Nanobody design against a Rop-like protein from Rhizobium

The target is a Rop-like protein from Rhizobium, and its sequence is: MSHLENLKGKRHIFQFYVGKAEVRAAKATEDRDFELADLLGSLSSIIREEIQELNDEIADWEYEEAN

The starting binder is a 119-residue nanobody, numbered sequentially along its chain: QVQLQESGGGLVQAGGSLRLSCAASGITSNNYSLAWYRQTPGKQRERIAIIFSNGATLYVDSVKGRFTISRDDAKNTMYLQMNSLIPEDTAVYYCNLRERYSSGSETFWGRGTQVTVSS

Structure prediction before any mutation:
Amino acid sequence: MSHLENLKGKRHIFQFYVGKAEVRAAKATEDRDFELADLLGSLSSIIREEIQELNDEIADWEYEEAN
Amino acid sequence: QVQLQESGGGLVQAGGSLRLSCAASGITSNNYSLAWYRQTPGKQRERIAIIFSNGATLYVDSVKGRFTISRDDAKNTMYLQMNSLIPEDTAVYYCNLRERYSSGSETFWGRGTQVTVSS
Repeated sequence: MSHLENLKGKRHIFQFYVGKAEVRAAKATEDRDFELADLLGSLSSIIREEIQELNDEIADWEYEEAN
Repeated sequence: QVQLQESGGGLVQAGGSLRLSCAASGITSNNYSLAWYRQTPGKQRERIAIIFSNGATLYVDSVKGRFTISRDDAKNTMYLQMNSLIPEDTAVYYCNLRERYSSGSETFWGRGTQVTVSS
């Protein structure tokens, strides 16, 4: 598996988990479980930062392969 | 071990200019890219400019025409010339280095330098 395929796979996994975290944070908010909602929101924020860094790395790797 | 140190940050009035430097040591490959990121409190760190080992550059739209990234490989130093600064450019600026190997890459960060643009 190429490095690019590994990066894209990692991004896909993080996109999946950030989606689940945000859905569950919304449910926690509806249930007035604000401690859980805050925890899941913080986790979502951390994962979104990692996704952005992966996006940058993937785009750079693709550019270098084409050039 | 690659180490990065930023310098050149400070306070500047709107419309002014600053030049940031990033000195790198411990580089083991000649195939690496250099980038500038910036971060404001409460927001995600964003990449604003990159320069590749072949000299090609990319910028985000918000800085195009105002900022210029460059590198001096003899000194292992990257620069960011920032012109026509606006208060929205206020942030901590980080240098970033990514070494590319045949089977992967490794990424290094500097500690950051504060840039403050007053109106």

The site is a largely helical, acidic surface. The structures and binding effects described here are model predictions, and experiments could show something different.

At the start, the binder's framework sets Gln44 against target Arg48 and Glu49, Arg45 and Trp109 against Glu53, Tyr37 against Asp56, and Arg47 against Asp56 and Asp60. CDR2 lies over target Asp60, Tyr63 and Glu64, while CDR3 reaches His3, Glu57, Asp60, Trp61 and Glu64. Each candidate is built on the current lead and compared with it.

I'd call R98Y with G104A, both in CDR3, a predicted loser for binding. Binder Arg98 rests against target Glu57 and forms a salt bridge with Asp60, while Gly104 only grazes His3 and Trp61. The candidate has no reliable pose. Losing a positive charge beside these acids is a plausible cause, though the substitutions cannot be separated.

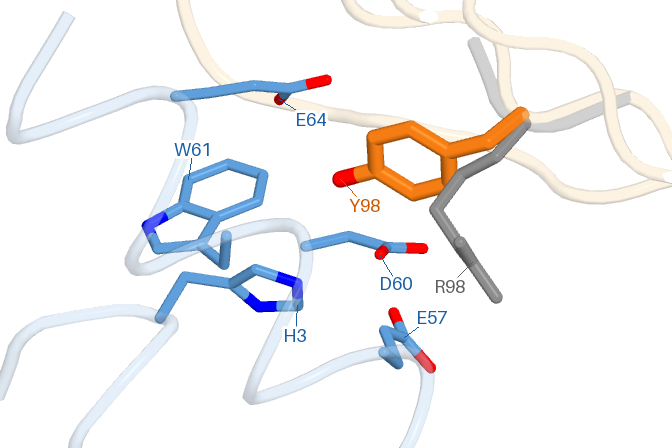
R98Y overlaid on the earlier pose near target Glu57 and Asp60, with the old side chain gray, the new one orange and target residues blue. These views use one predicted model apiece and draw its polar contacts as dashes; a bond that most other predictions lack is treated as absent in the text.

For S33R in CDR1 with F52L in CDR2, the prediction is weaker binding. Binder Phe52 lies across target Asp60, Tyr63 and Glu64, and Ser33 just brushes Glu64. No dependable arrangement emerges for the pair. Leucine may cover that patch less well, or arginine may be too bulky at position 33.

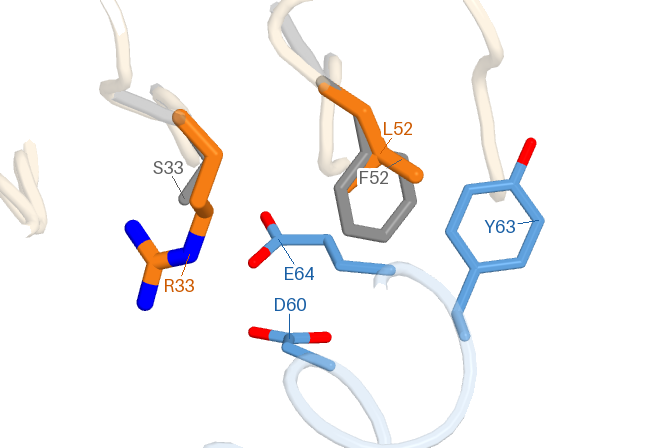
F52L and S33R overlaid on the earlier pose, with target Asp60, Tyr63 and Glu64.

The CDR3 combination R98F, G104S and S105T is likely a poorer binder than the current lead. It gives up the charge that pairs with target Asp60 and adds a methyl group to Ser105, which hydrogen-bonds to target His3 and Glu57. The model cannot place it with confidence, and no single substitution can be blamed.

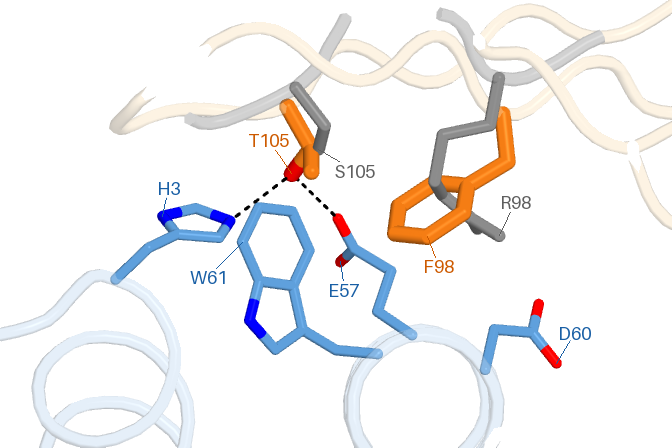
R98F and S105T with target His3, Glu57, Asp60 and Trp61.

R100I in CDR3 is expected to lower affinity. Binder Arg100 lies against target Trp61 and Glu64 and forms a salt bridge with the latter. With isoleucine the pose becomes uncertain, perhaps because a short, branched side chain offers neither arginine's charge nor its reach and flat end. The starting design remains the current lead.

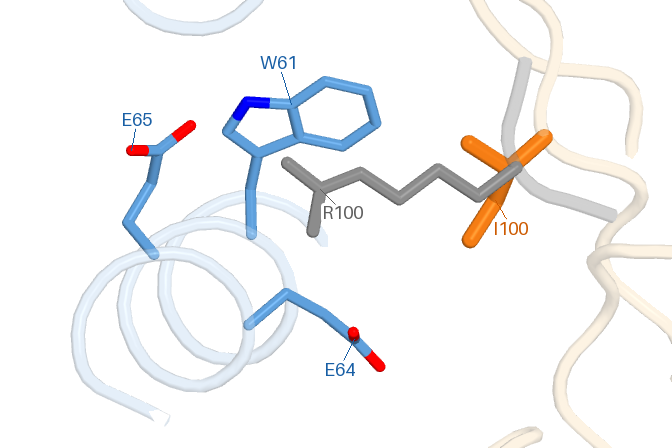
R100I with target Trp61, Glu64 and Glu65.

It would seem that N54D in CDR2 leaves predicted affinity higher. Binder Asn54 has no consistent contact with the target, whereas aspartate lightly touches Tyr63. Elsewhere, binder Ser105 gains packing against target Trp61, and Ala56 loses its contact with Tyr63. These small shifts do not clearly explain the gain. N54D is carried forward into the current lead.

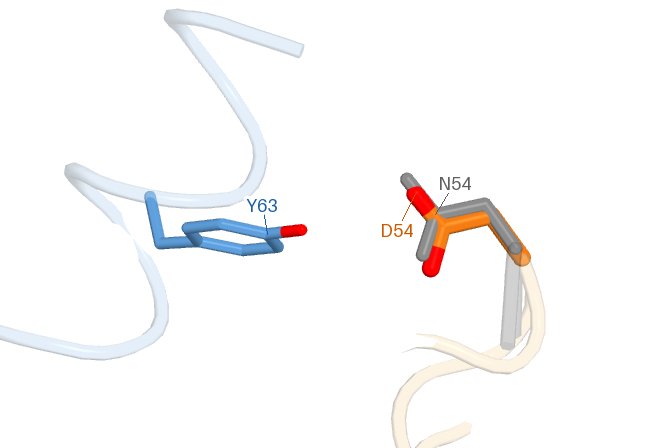
N54D beside target Tyr63.

I'd call R98D with Y101P, both in CDR3, a heavy loser for predicted binding. In the current lead, Arg98 forms salt bridges with both target Glu57 and Asp60, while Tyr101 only skims Trp61. The candidate finds no settled pose. Aspartate probably brings repulsion where there was attraction, and proline may also distort the loop.

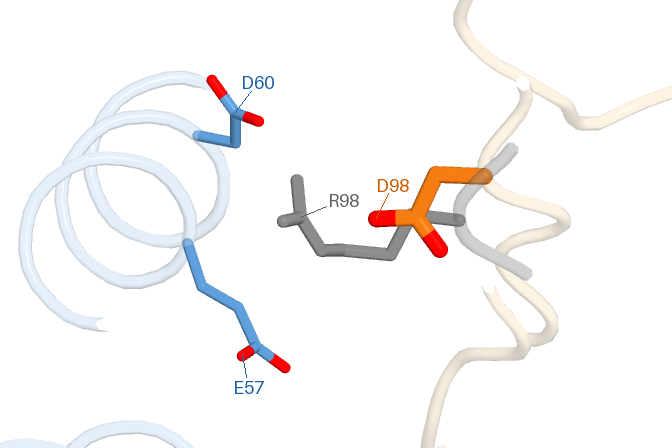
R98D with target Glu57 and Asp60.

The binding call on F52G is much weaker than the current lead, by the model's estimate. Glycine removes the entire side chain that covers target Asp60, Tyr63 and Glu64, and the complex no longer has a trustworthy geometry. Since this substitution comes alone, it suggests that binder position 52 needs some bulk to fill the space.

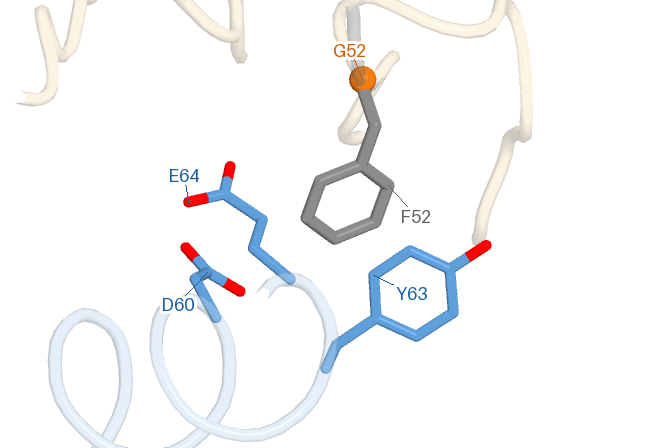
F52G overlaid on the earlier pose, with target Asp60, Tyr63 and Glu64.

R98N likely makes a far poorer binder. Asparagine can donate hydrogen bonds, but it is short and neutral and cannot reproduce arginine's salt bridges to target Glu57 and Asp60. No reliable pose results, so polarity alone appears insufficient here.

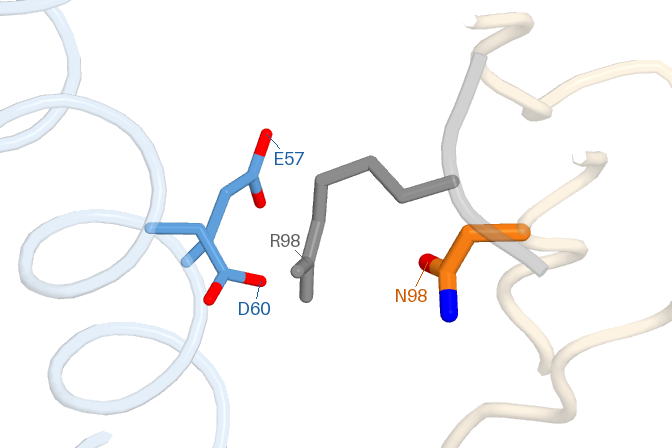
R98N with target Glu57 and Asp60.

N31K in CDR1 with R100F in CDR3 is expected to raise affinity substantially. Binder Asn31 has no stable contact, but lysine lies against target Glu64 and hydrogen-bonds to its backbone. Phe100 gives up arginine's salt bridges to Glu64 and Glu65, keeps the packing on Trp61 and Glu64, and extends it to Asp60. CDR2 also engages more closely, with Ser53 hydrogen-bonding to target Glu64 and Asp54 to Tyr63.

My reading is that the ring suits the surface beside Trp61 while lysine keeps a positive charge near the acids, though their shares of the gain are unknown. Both substitutions join the current lead.

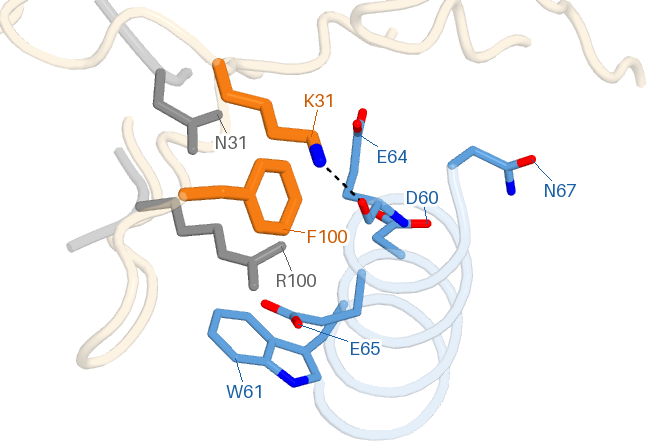
R100F and N31K with target Asp60, Trp61, Glu64, Glu65 and Asn67.

It would seem that F100V leaves computed affinity far lower. Valine still touches target Trp61 and Glu64 but no longer reaches Asp60. Together with the isoleucine result, this suggests that binder position 100 needs size and a flat face, and that hydrophobicity alone is not enough.

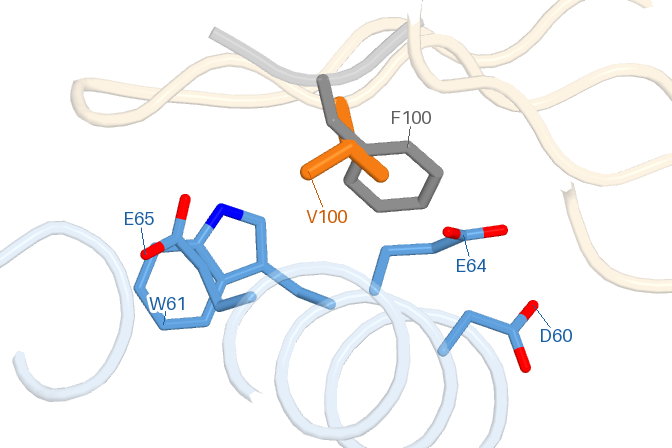
F100V with target Asp60, Trp61, Glu64 and Glu65.

I'd call S105G a loser for modelled binding. Binder Ser105 hydrogen-bonds to target His3 and Glu57, bonds to His3 through the backbone as well, and rests on Trp61. Glycine retains only glancing contact with His3 and Trp61. New packing between binder Gln44 and target Gln52 apparently cannot make up for the missing hydroxyl and a possibly looser loop.

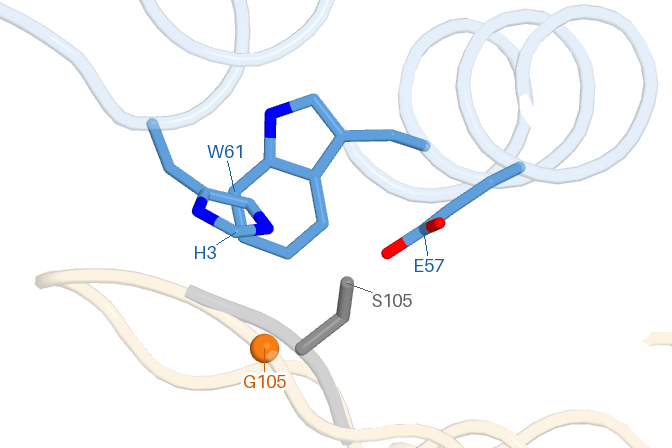
S105G with target His3, Glu57 and Trp61.

For F52M in CDR2 with S103D and G104Q in CDR3, the prediction is improved binding. Met52 covers the same target residues as phenylalanine, namely Asp60, Tyr63 and Glu64, so a ring seems dispensable there. Asp103 and Gln104 stay peripheral, lightly touching target His3 and Trp61, much as their predecessors do. Binder Lys31 gains a salt bridge with Glu64, which may contribute, but no one substitution can take the credit. All three pass into the current lead.

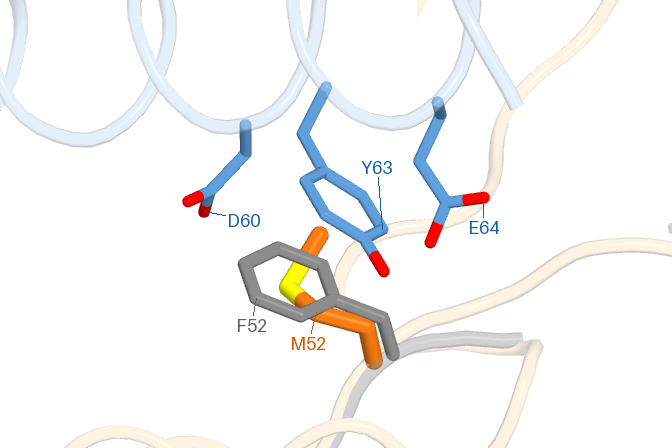
F52M with target Asp60, Tyr63 and Glu64.

S33D, F100M and T107S together likely give a much poorer binder, and the model cannot settle on a pose. Binder Ser33 sits just within reach of target Asp60 and Glu64, where another acid could be repelled. Methionine removes the ring beside target Trp61, while Thr107 in CDR3 has only a marginal contact with Glu57 to lose. The first two substitutions are the likelier causes.

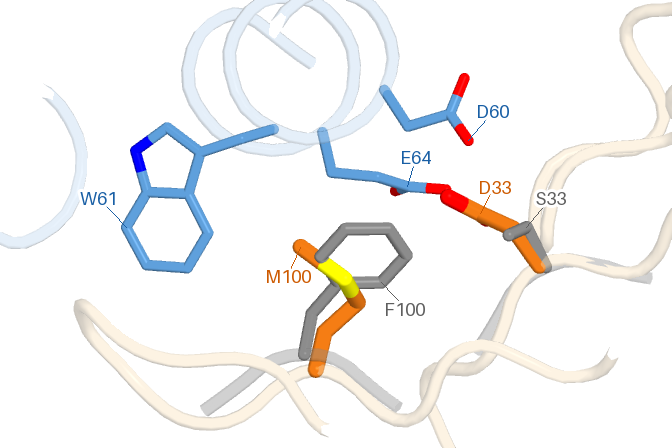
F100M and S33D overlaid on the earlier pose, with target Asp60, Trp61 and Glu64.

R98K is expected to lower affinity sharply. Lysine keeps the salt bridge to target Asp60 but loses arginine's packing on Glu57. Salt bridges from binder Lys31 to target Glu64 and from binder Arg45 to target Glu49 also disappear. Charge alone therefore seems inadequate, and arginine's broad guanidinium group may be what lets it engage both neighboring acids.

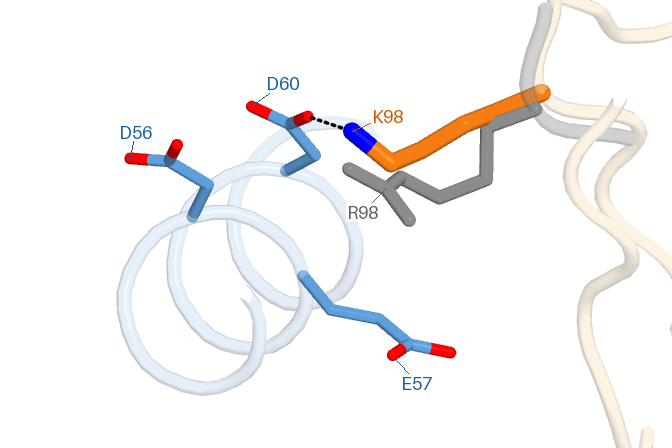
R98K with target Asp56, Glu57 and Asp60.

It would seem that S53D in CDR2 with F100L leaves predicted affinity much lower. The nanobody adopts a different pose. Asp53 pairs with target Lys20, replacing serine's hydrogen bonds to Glu64, and Leu100 lies on Ile13 and Phe16, away from the Trp61 patch. Repulsion from Glu64 and loss of the ring could each disfavor the original site.

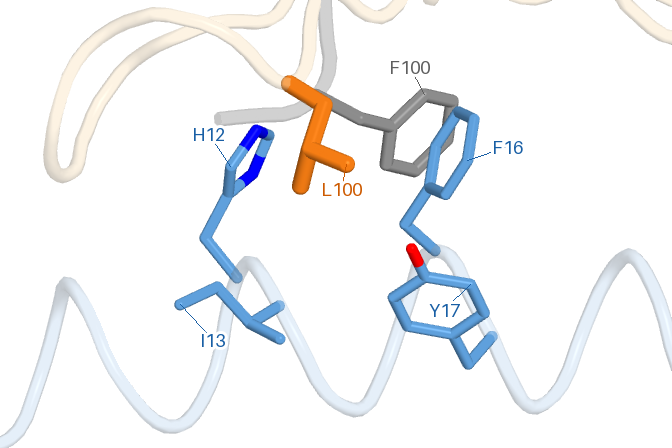
F100L with target His12, Ile13, Phe16 and Tyr17, the old binder overlaid on the new pose.

I'd call S105R a major loser for predicted binding. Serine fits closely among target His3, Glu57 and Trp61, and with arginine the pose cannot be trusted. Although the charge might suit Glu57, the side chain is probably too large. Taken with glycine, this points to a small hydrogen-bonding residue at binder position 105.

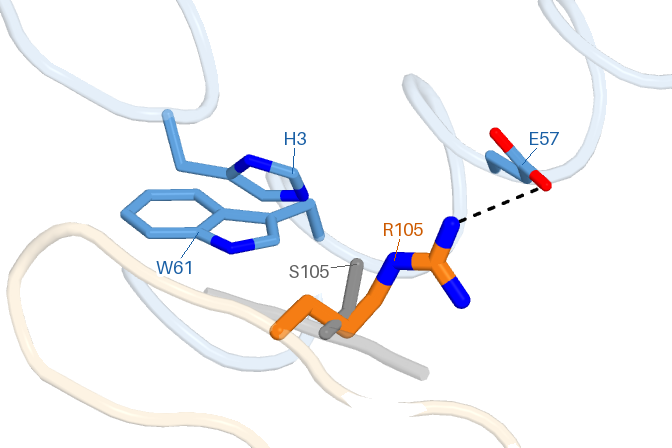
S105R with target His3, Glu57 and Trp61.

The computed binding call on D54Y with F100L is greatly weakened. Binder Asp54 packs against and hydrogen-bonds to target Tyr63, and Phe100 spans Asp60, Trp61 and Glu64. No convincing pose survives their replacement. Leucine again accompanies a large loss, although the bulk of tyrosine at position 54 could also be responsible.

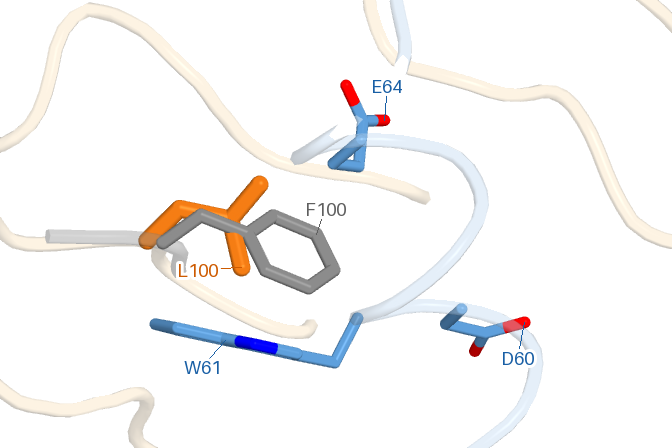
F100L overlaid on the earlier pose, with target Asp60, Trp61 and Glu64.

K31T, R98E and Y101H likely produce a far poorer binder, again without a dependable pose. Threonine cannot make Lys31's salt bridge to target Glu64, and glutamate reverses the charge facing Glu57 and Asp60. Binder Tyr101 has only a faint contact with Trp61, so the charge changes are the more plausible explanation.

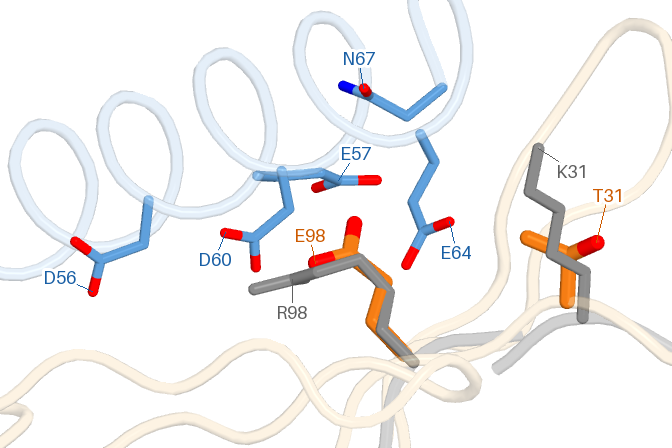
R98E and K31T overlaid on the earlier pose, with target Asp56, Glu57, Asp60, Glu64 and Asn67.

The best design overall carries N31K, F52M, N54D, R100F, S103D and G104Q. It is predicted to bind far better than the start, and its interface is modelled with confidence. Its sequence is: QVQLQESGGGLVQAGGSLRLSCAASGITSNKYSLAWYRQTPGKQRERIAIIMSDGATLYVDSVKGRFTISRDDAKNTMYLQMNSLIPEDTAVYYCNLREFYSDQSETFWGRGTQVTVSS

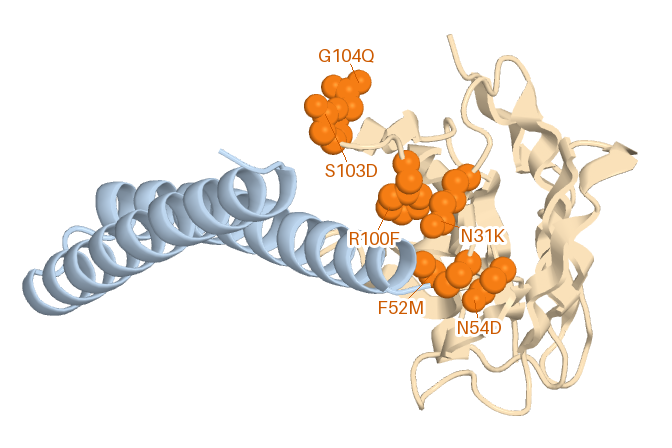
The final complex, with the target pale blue, the binder pale orange and side chains that differ from the start shown as orange spheres.

The predictions favor a binder that meets the target's acids with well-placed positive charges and covers the surface around Trp61 and Tyr63. They favor arginine specifically at binder position 98, against Glu57 and Asp60, and phenylalanine at 100, across Asp60, Trp61 and Glu64. Position 52 needs a substantial nonpolar side chain such as methionine or phenylalanine, and 105 suits a serine that bonds to His3 and Glu57. Lys31 and Ser53 secure target Glu64, and Asp54 engages Tyr63. Framework residues Tyr37, Gln44, Arg45, Arg47 and Trp109 complete the interface, though their alternatives are untested.

The predictions disfavor replacing Arg98, even with lysine, putting aliphatic residues at 100, stripping the side chain from 52 or 105, and enlarging 105. Acids placed directly against the target's acids also look unfavorable, although that evidence comes only from combined substitutions, and aspartate is accommodated at the more peripheral positions 54 and 103.